# Designing a minibinder against diphthamide biosynthesis protein 4

A binder at this site has to cover nonpolar side chains while accommodating the charged ones that lie among them. Two target helices and an intervening loop present leucine, alanine and aromatic rings alongside lysine, arginine and acidic residues. Burying the first group can be favorable, but taking water away from the second is costly unless a polar partner replaces it.

The target is diphthamide biosynthesis protein 4 from Gamasina mites, possibly just one domain of it: MDKYSLLGLSRDCTEEEIRNAYKRLALKCHPDKPTGDRETFSSLEQAYKTLSEPSARASYDNELANASKLMHPVWQAVNLDDMELLDDSYRMDCRCGASLQAGKQSLVNLPALIECNDCSTMVRVDPAA

The starting design is a helical minibinder of 63 residues: SMPTAEEIDEFMERAFAIVDEKYPGESNAEKLRRINALIDEAAPKMSERTVAFLKRIASMLFQ

All structures and judgments of interface quality here are computed, and none has been checked by experiment.

The binder initially meets the target with helices 1 and 3. Helix 1 runs past the target's R19, K23, L27, H30 and K33. Helix 3 covers the target's Y22, A26 and F41, and reaches the loop around P31 and the helix carrying E45. Mutations always refer to the binder. Each mutant is made from, and compared with, the parent sequence, meaning the best design up to that point.

## The aromatic contacts of helices 1 and 3

With F16R in helix 1, the modelled interface deteriorates sharply. The parent's phenylalanine rests against the target's K23, whereas the mutant has no reliably predicted binding pose. Lysine's hydrocarbon stem is a reasonable surface for a ring, and arginine probably both loses that fit and brings positive charge close to the target's K23 and R19.

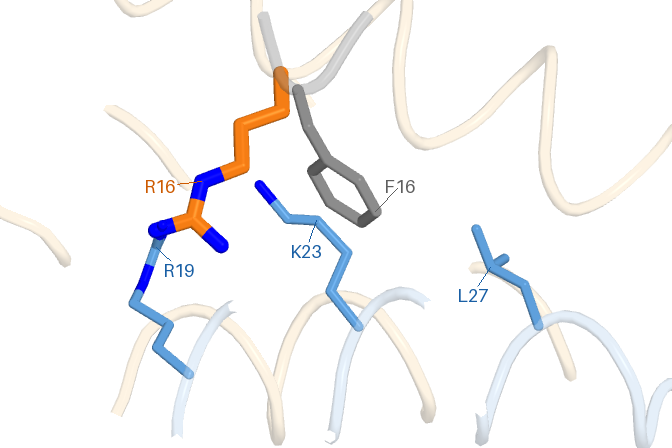
F16R superimposed on the parent's pose near target R19, K23 and L27, with the old side chain in gray, the new one in orange and target residues in blue. The close-ups each come from a single predicted structure, whose polar contacts are dashed; the text goes by what most predictions agree on, which may be fewer bonds.

Combining I35L in helix 2 with F53W in helix 3 improves the modelled interface, and this mutant becomes the parent sequence. Binder position 35 makes no consistent target contact with either side chain. At position 53, tryptophan keeps phenylalanine's contacts with the target's C29, H30, P31 and F41, exchanges A26 for L27, and adds a hydrogen bond to the C29 backbone. A larger ring with an NH donor plausibly suits this boundary between helix and loop, although the mutations are not tested separately. The gain comes even though binder A5 and D9 lose contact with target K33, and binder D20 loses its salt bridge to target R19.

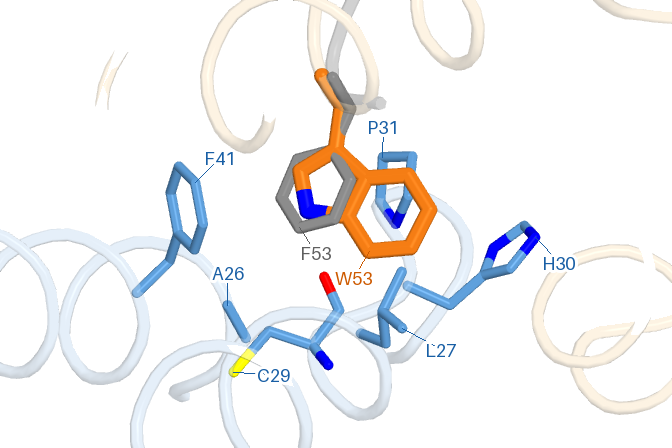
F53W among target A26, L27, C29, H30, P31 and F41.

The modelled interface deteriorates greatly under E13L in helix 1 plus L61W in helix 3. In the parent, binder E13 only grazes the target's K23 and L27, while binder L61 sits against R19, Y22 and K23 and hydrogen-bonds to R19 through its backbone. The mutant cannot be placed with confidence. Tryptophan may be too bulky for the leucine's site, but either mutation could be responsible.

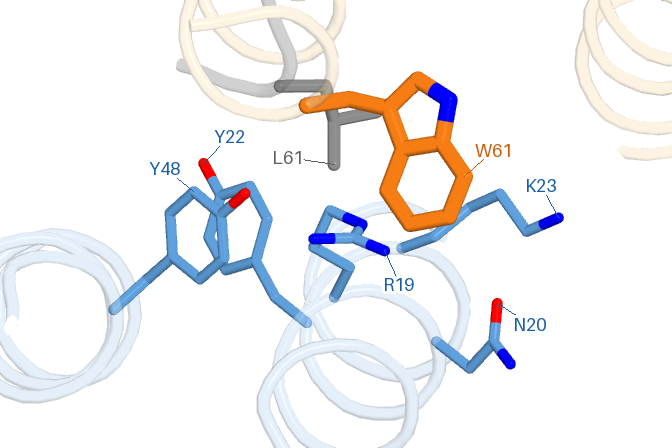
L61W near target R19, N20, Y22, K23 and Y48.

F16Q also makes the modelled interface deteriorate by a large margin. Glutamine replaces the ring's packing on target K23 with a hydrogen bond to it. Elsewhere, binder E13 gains a salt bridge to K23 and binder Q63 a hydrogen bond to target S52. These polar links do not make up the loss, which suggests, as arginine did, that nonpolar bulk matters at position 16.

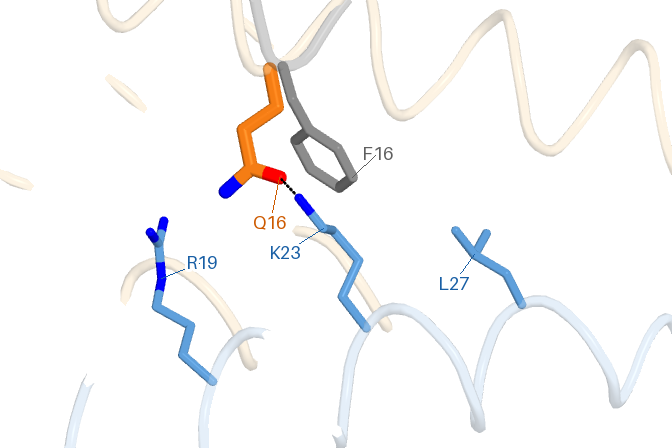
F16Q beside target R19, K23 and L27.

## The rim around target R19 and K23

Under F62M, at the end of helix 3, the modelled interface deteriorates. Both side chains merely brush the target's R19, and the mutant even adds contacts between binder A5 and target K33 and between binder E13 and target K23. These contacts do not explain the decline.

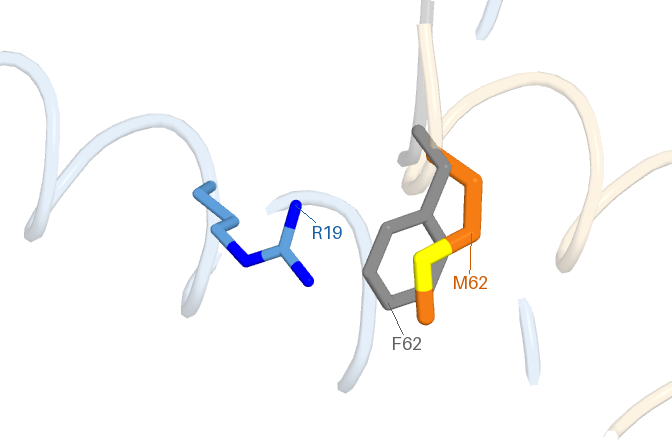
F62M next to target R19.

The modelled interface improves with E13N, which is carried into the parent sequence. Glutamate lightly touches the target's K23 and L27, and asparagine lightly touches only L27. A shorter, neutral side chain may be easier to accommodate beside that leucine, but no new interaction accounts for the gain.

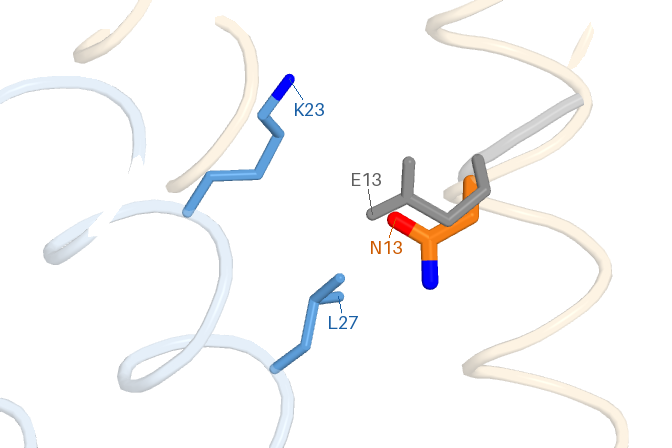
E13N near target K23 and L27.

D20E in helix 1 leaves the modelled interface essentially unchanged, and the parent keeps aspartate. That aspartate has no lasting target contact here, while the longer glutamate reaches the target's R19 to form a salt bridge. An ion pair at the rim may gain little over the hydration it replaces.

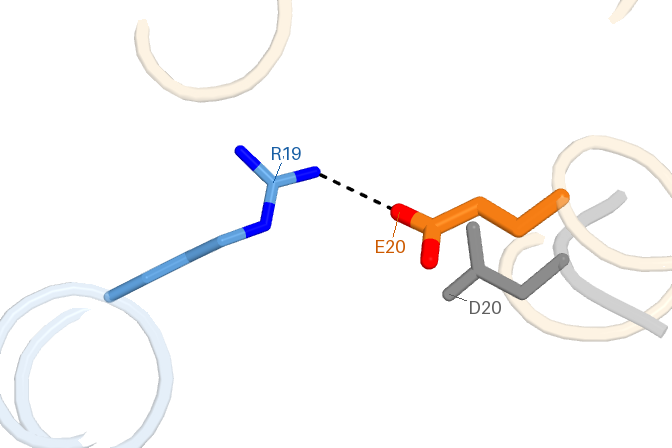
D20E and target R19.

## Helix 3 and the target's loop

T50D causes the modelled interface to deteriorate severely. The parent's threonine in helix 3 just skims the target's P31, and the aspartate mutant has no dependable pose. Repulsion is a likely cause, since the target's D32 is close enough to have hydrogen-bonded with this threonine in the starting design.

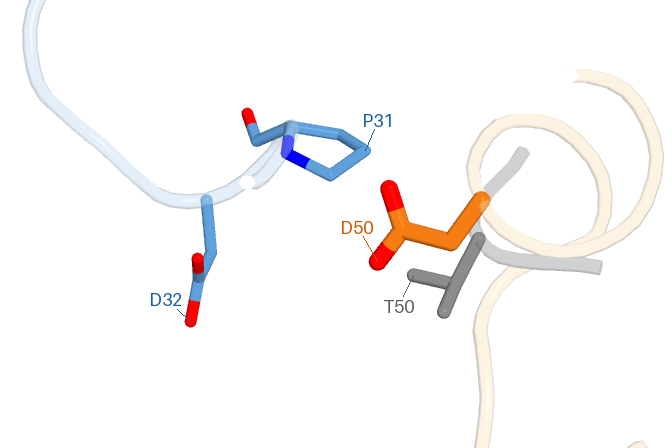
T50D superimposed on the parent's pose beside target P31 and D32.

When L61G and F62N are made together, the modelled interface deteriorates markedly. Glycine retains only glancing contacts with the target's R19, Y22, K23 and Y48 in place of leucine's packing and backbone hydrogen bond, and asparagine loses the faint contact with R19. Binder M60 gains a backbone hydrogen bond to target Y48, but binder W53 loses its bond to target C29. Removing the leucine probably leaves a gap, and glycine may loosen the helix, though the asparagine could contribute too.

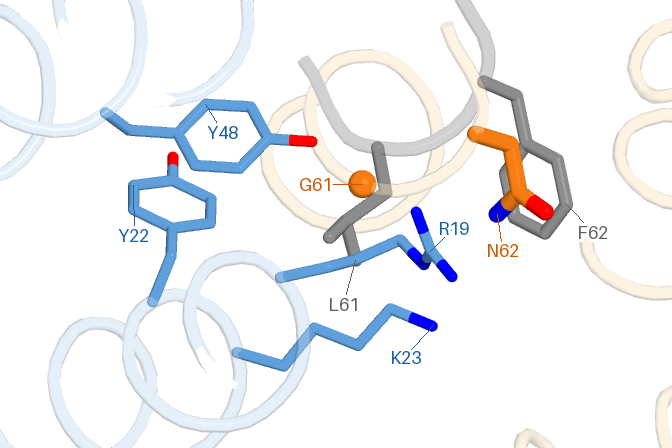
L61G and F62N near target R19, Y22, K23 and Y48.

For N13D paired with R56K, the modelled interface again deteriorates steeply. Binder position 13 shifts its light touch from target L27 to K23. In helix 3, lysine keeps arginine's packing on the target's F41 and E45 and its salt bridge to E45. So little changes that the contacts offer no explanation. The return of negative charge at 13 and the loss of the flat guanidinium group at 56 are both candidates.

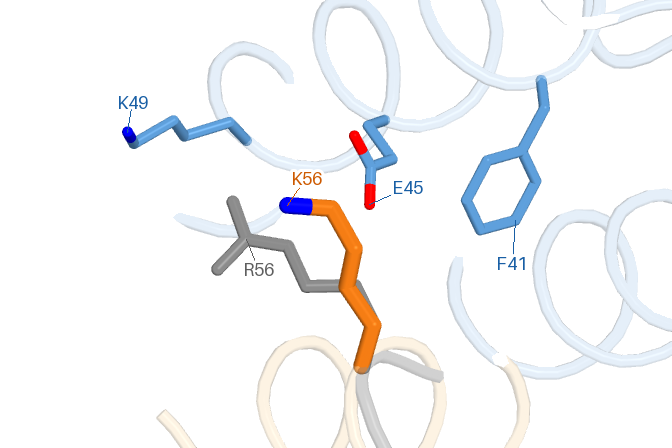
R56K beside target F41, E45 and K49.

## Packing around target L27 and H30

I8E in helix 1 with F62L makes the modelled interface deteriorate heavily. In the parent, binder I8 lies against the target's H30 and binder F62 scarcely meets R19. No confident placement emerges for the mutant. A carboxylate would replace nonpolar packing and sit near the target's D32, but position 62 has already proved sensitive, so the cause remains uncertain.

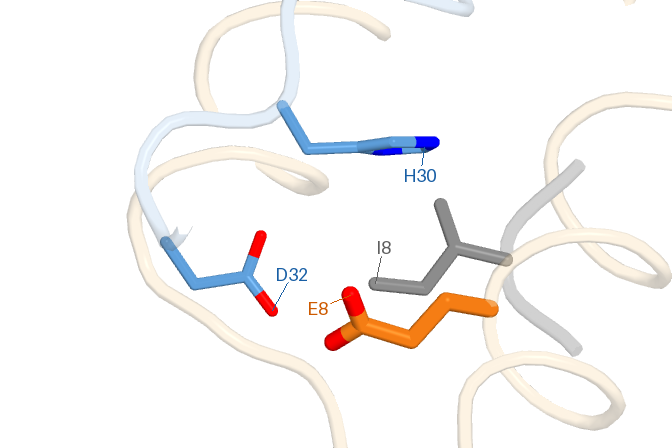
I8E superimposed on the parent's pose near target H30 and D32.

With I57L in helix 3, the modelled interface deteriorates drastically. Isoleucine contacts the target's A26, L27 and F41, whereas leucine keeps L27 and turns to Y22. Binder W53 picks up target A26 but loses its hydrogen bond to C29, and binder T50 gains one to target D32. The two side chains are isomers, so the position of the branch seems to matter, both for filling this patch and for seating the neighboring tryptophan.

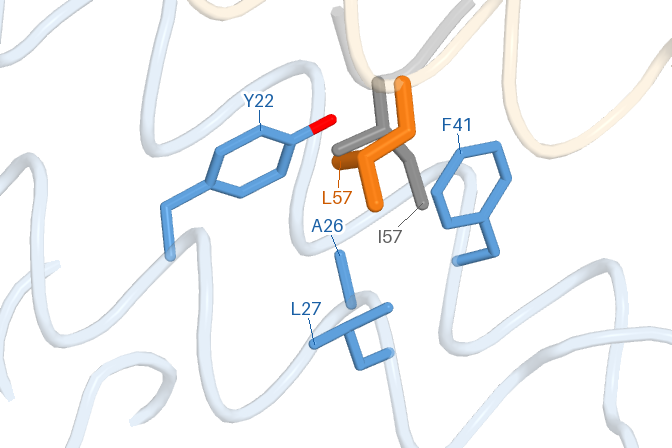
I57L among target Y22, A26, L27 and F41.

The combination of I8H and F16Y sees the modelled interface deteriorate substantially. The parent packs these residues on the target's H30 and K23 respectively, and the mutant's pose is too uncertain to assign contacts. Both mutations add polar groups at nonpolar contacts, which may be the problem, though their effects cannot be separated.

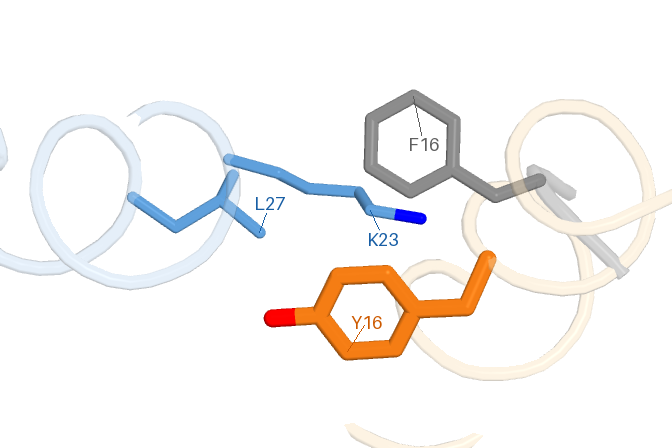
F16Y superimposed on the parent's pose beside target K23 and L27.

I8V together with M12F, both in helix 1, improves the modelled interface and supplies the new parent sequence. Valine preserves the contact with the target's H30. Phenylalanine covers both K23 and L27 of the target, where methionine covered only L27. Binder N13 now hydrogen-bonds to target K23, while target R19 gains packing from binder F16 and a salt bridge from binder D20 but loses packing from binder L61. The broader ring may fill the space better, perhaps helped by the smaller valine a turn away, but neither mutation is tested alone.

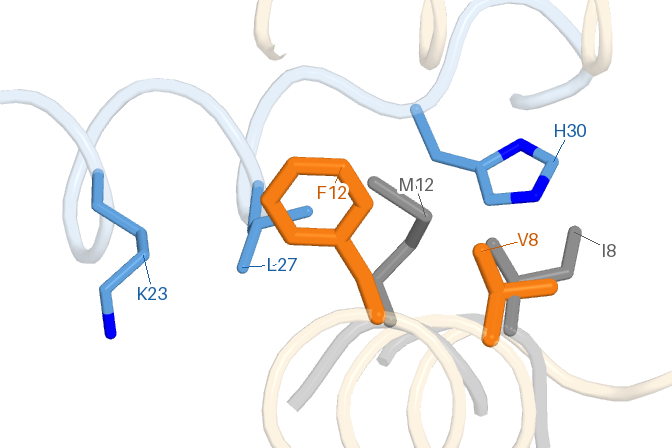
M12F and I8V against target K23, L27 and H30.

## The salt bridge to target R19

The modelled interface holds about level with M2F and D20E, and neither is retained. Binder position 2, in the N-terminal loop, makes no regular target contact before or after. Aspartate already pairs with the target's R19 in this parent, and glutamate simply maintains the bridge.

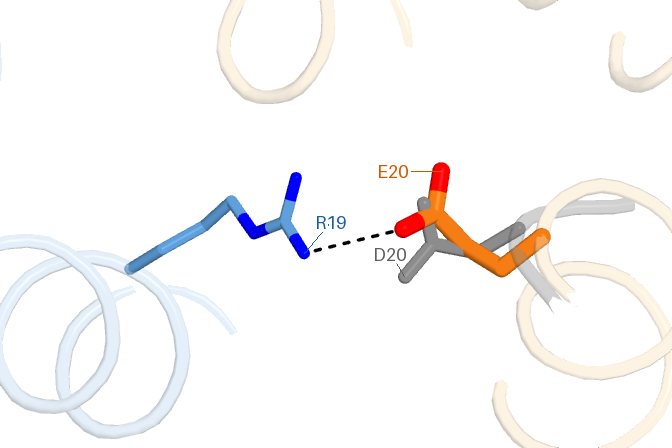
D20E alongside target R19.

When D20E is made alone in the same parent, the modelled interface deteriorates. The bridge to target R19 persists and binder R56 gains packing on target E45, but binder L61 loses its backbone hydrogen bond to R19. The longer side chain may shift the arginine unfavorably. Since D20E is neutral in its other two settings, any penalty appears to depend on context.

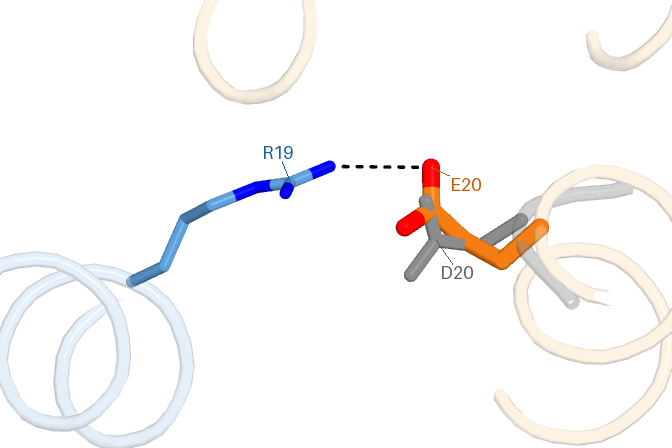
The D20E mutation facing target R19.

## The interface as a whole

The best design carries I8V, M12F, E13N, I35L and F53W. Its modelled interface is confidently predicted and greatly improved over the start.

Its sequence is: SMPTAEEVDEFFNRAFAIVDEKYPGESNAEKLRRLNALIDEAAPKMSERTVAWLKRIASMLFQ

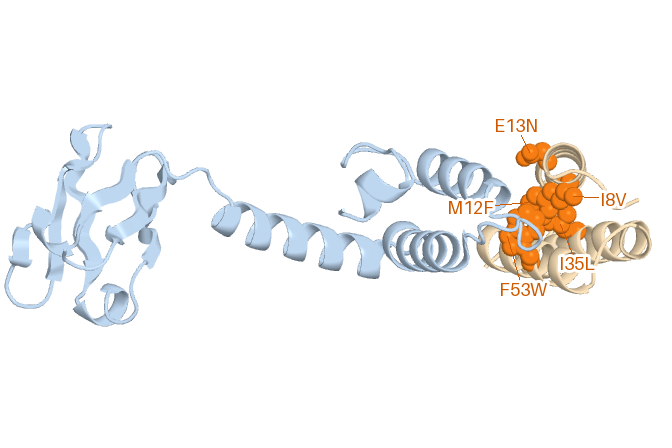
The final complex, with the target in pale blue, the binder in pale orange and side chains that differ from the start as orange spheres.

The predictions favor a closely fitted nonpolar center. On binder helix 3, W53 meets the target's loop and bonds to the C29 backbone, while β-branched I57 fits against target A26, L27 and F41. Binder M60, which is never varied, and L61 extend the packing over target Y22. On helix 1, the favored arrangement has a small aliphatic residue at 8 against target H30, and phenylalanines at 12 and 16 across target L27, K23 and R19.

Around that center, the models favor neutral asparagine at binder position 13, aspartate at 20 facing target R19, and threonine at 50 beside target D32. Binder R49 and R56 pair with target D32 and E45, and binder F62 is best kept despite its slight contact.

The predictions argue against arginine or glutamine at 16, an acid at 50 and leucine at 57. Evidence from paired mutations also cautions against polar residues at 8 and large size changes at 61. For predicted binding at this site, an extra salt bridge or hydrogen bond is a poor exchange for well-fitted packing.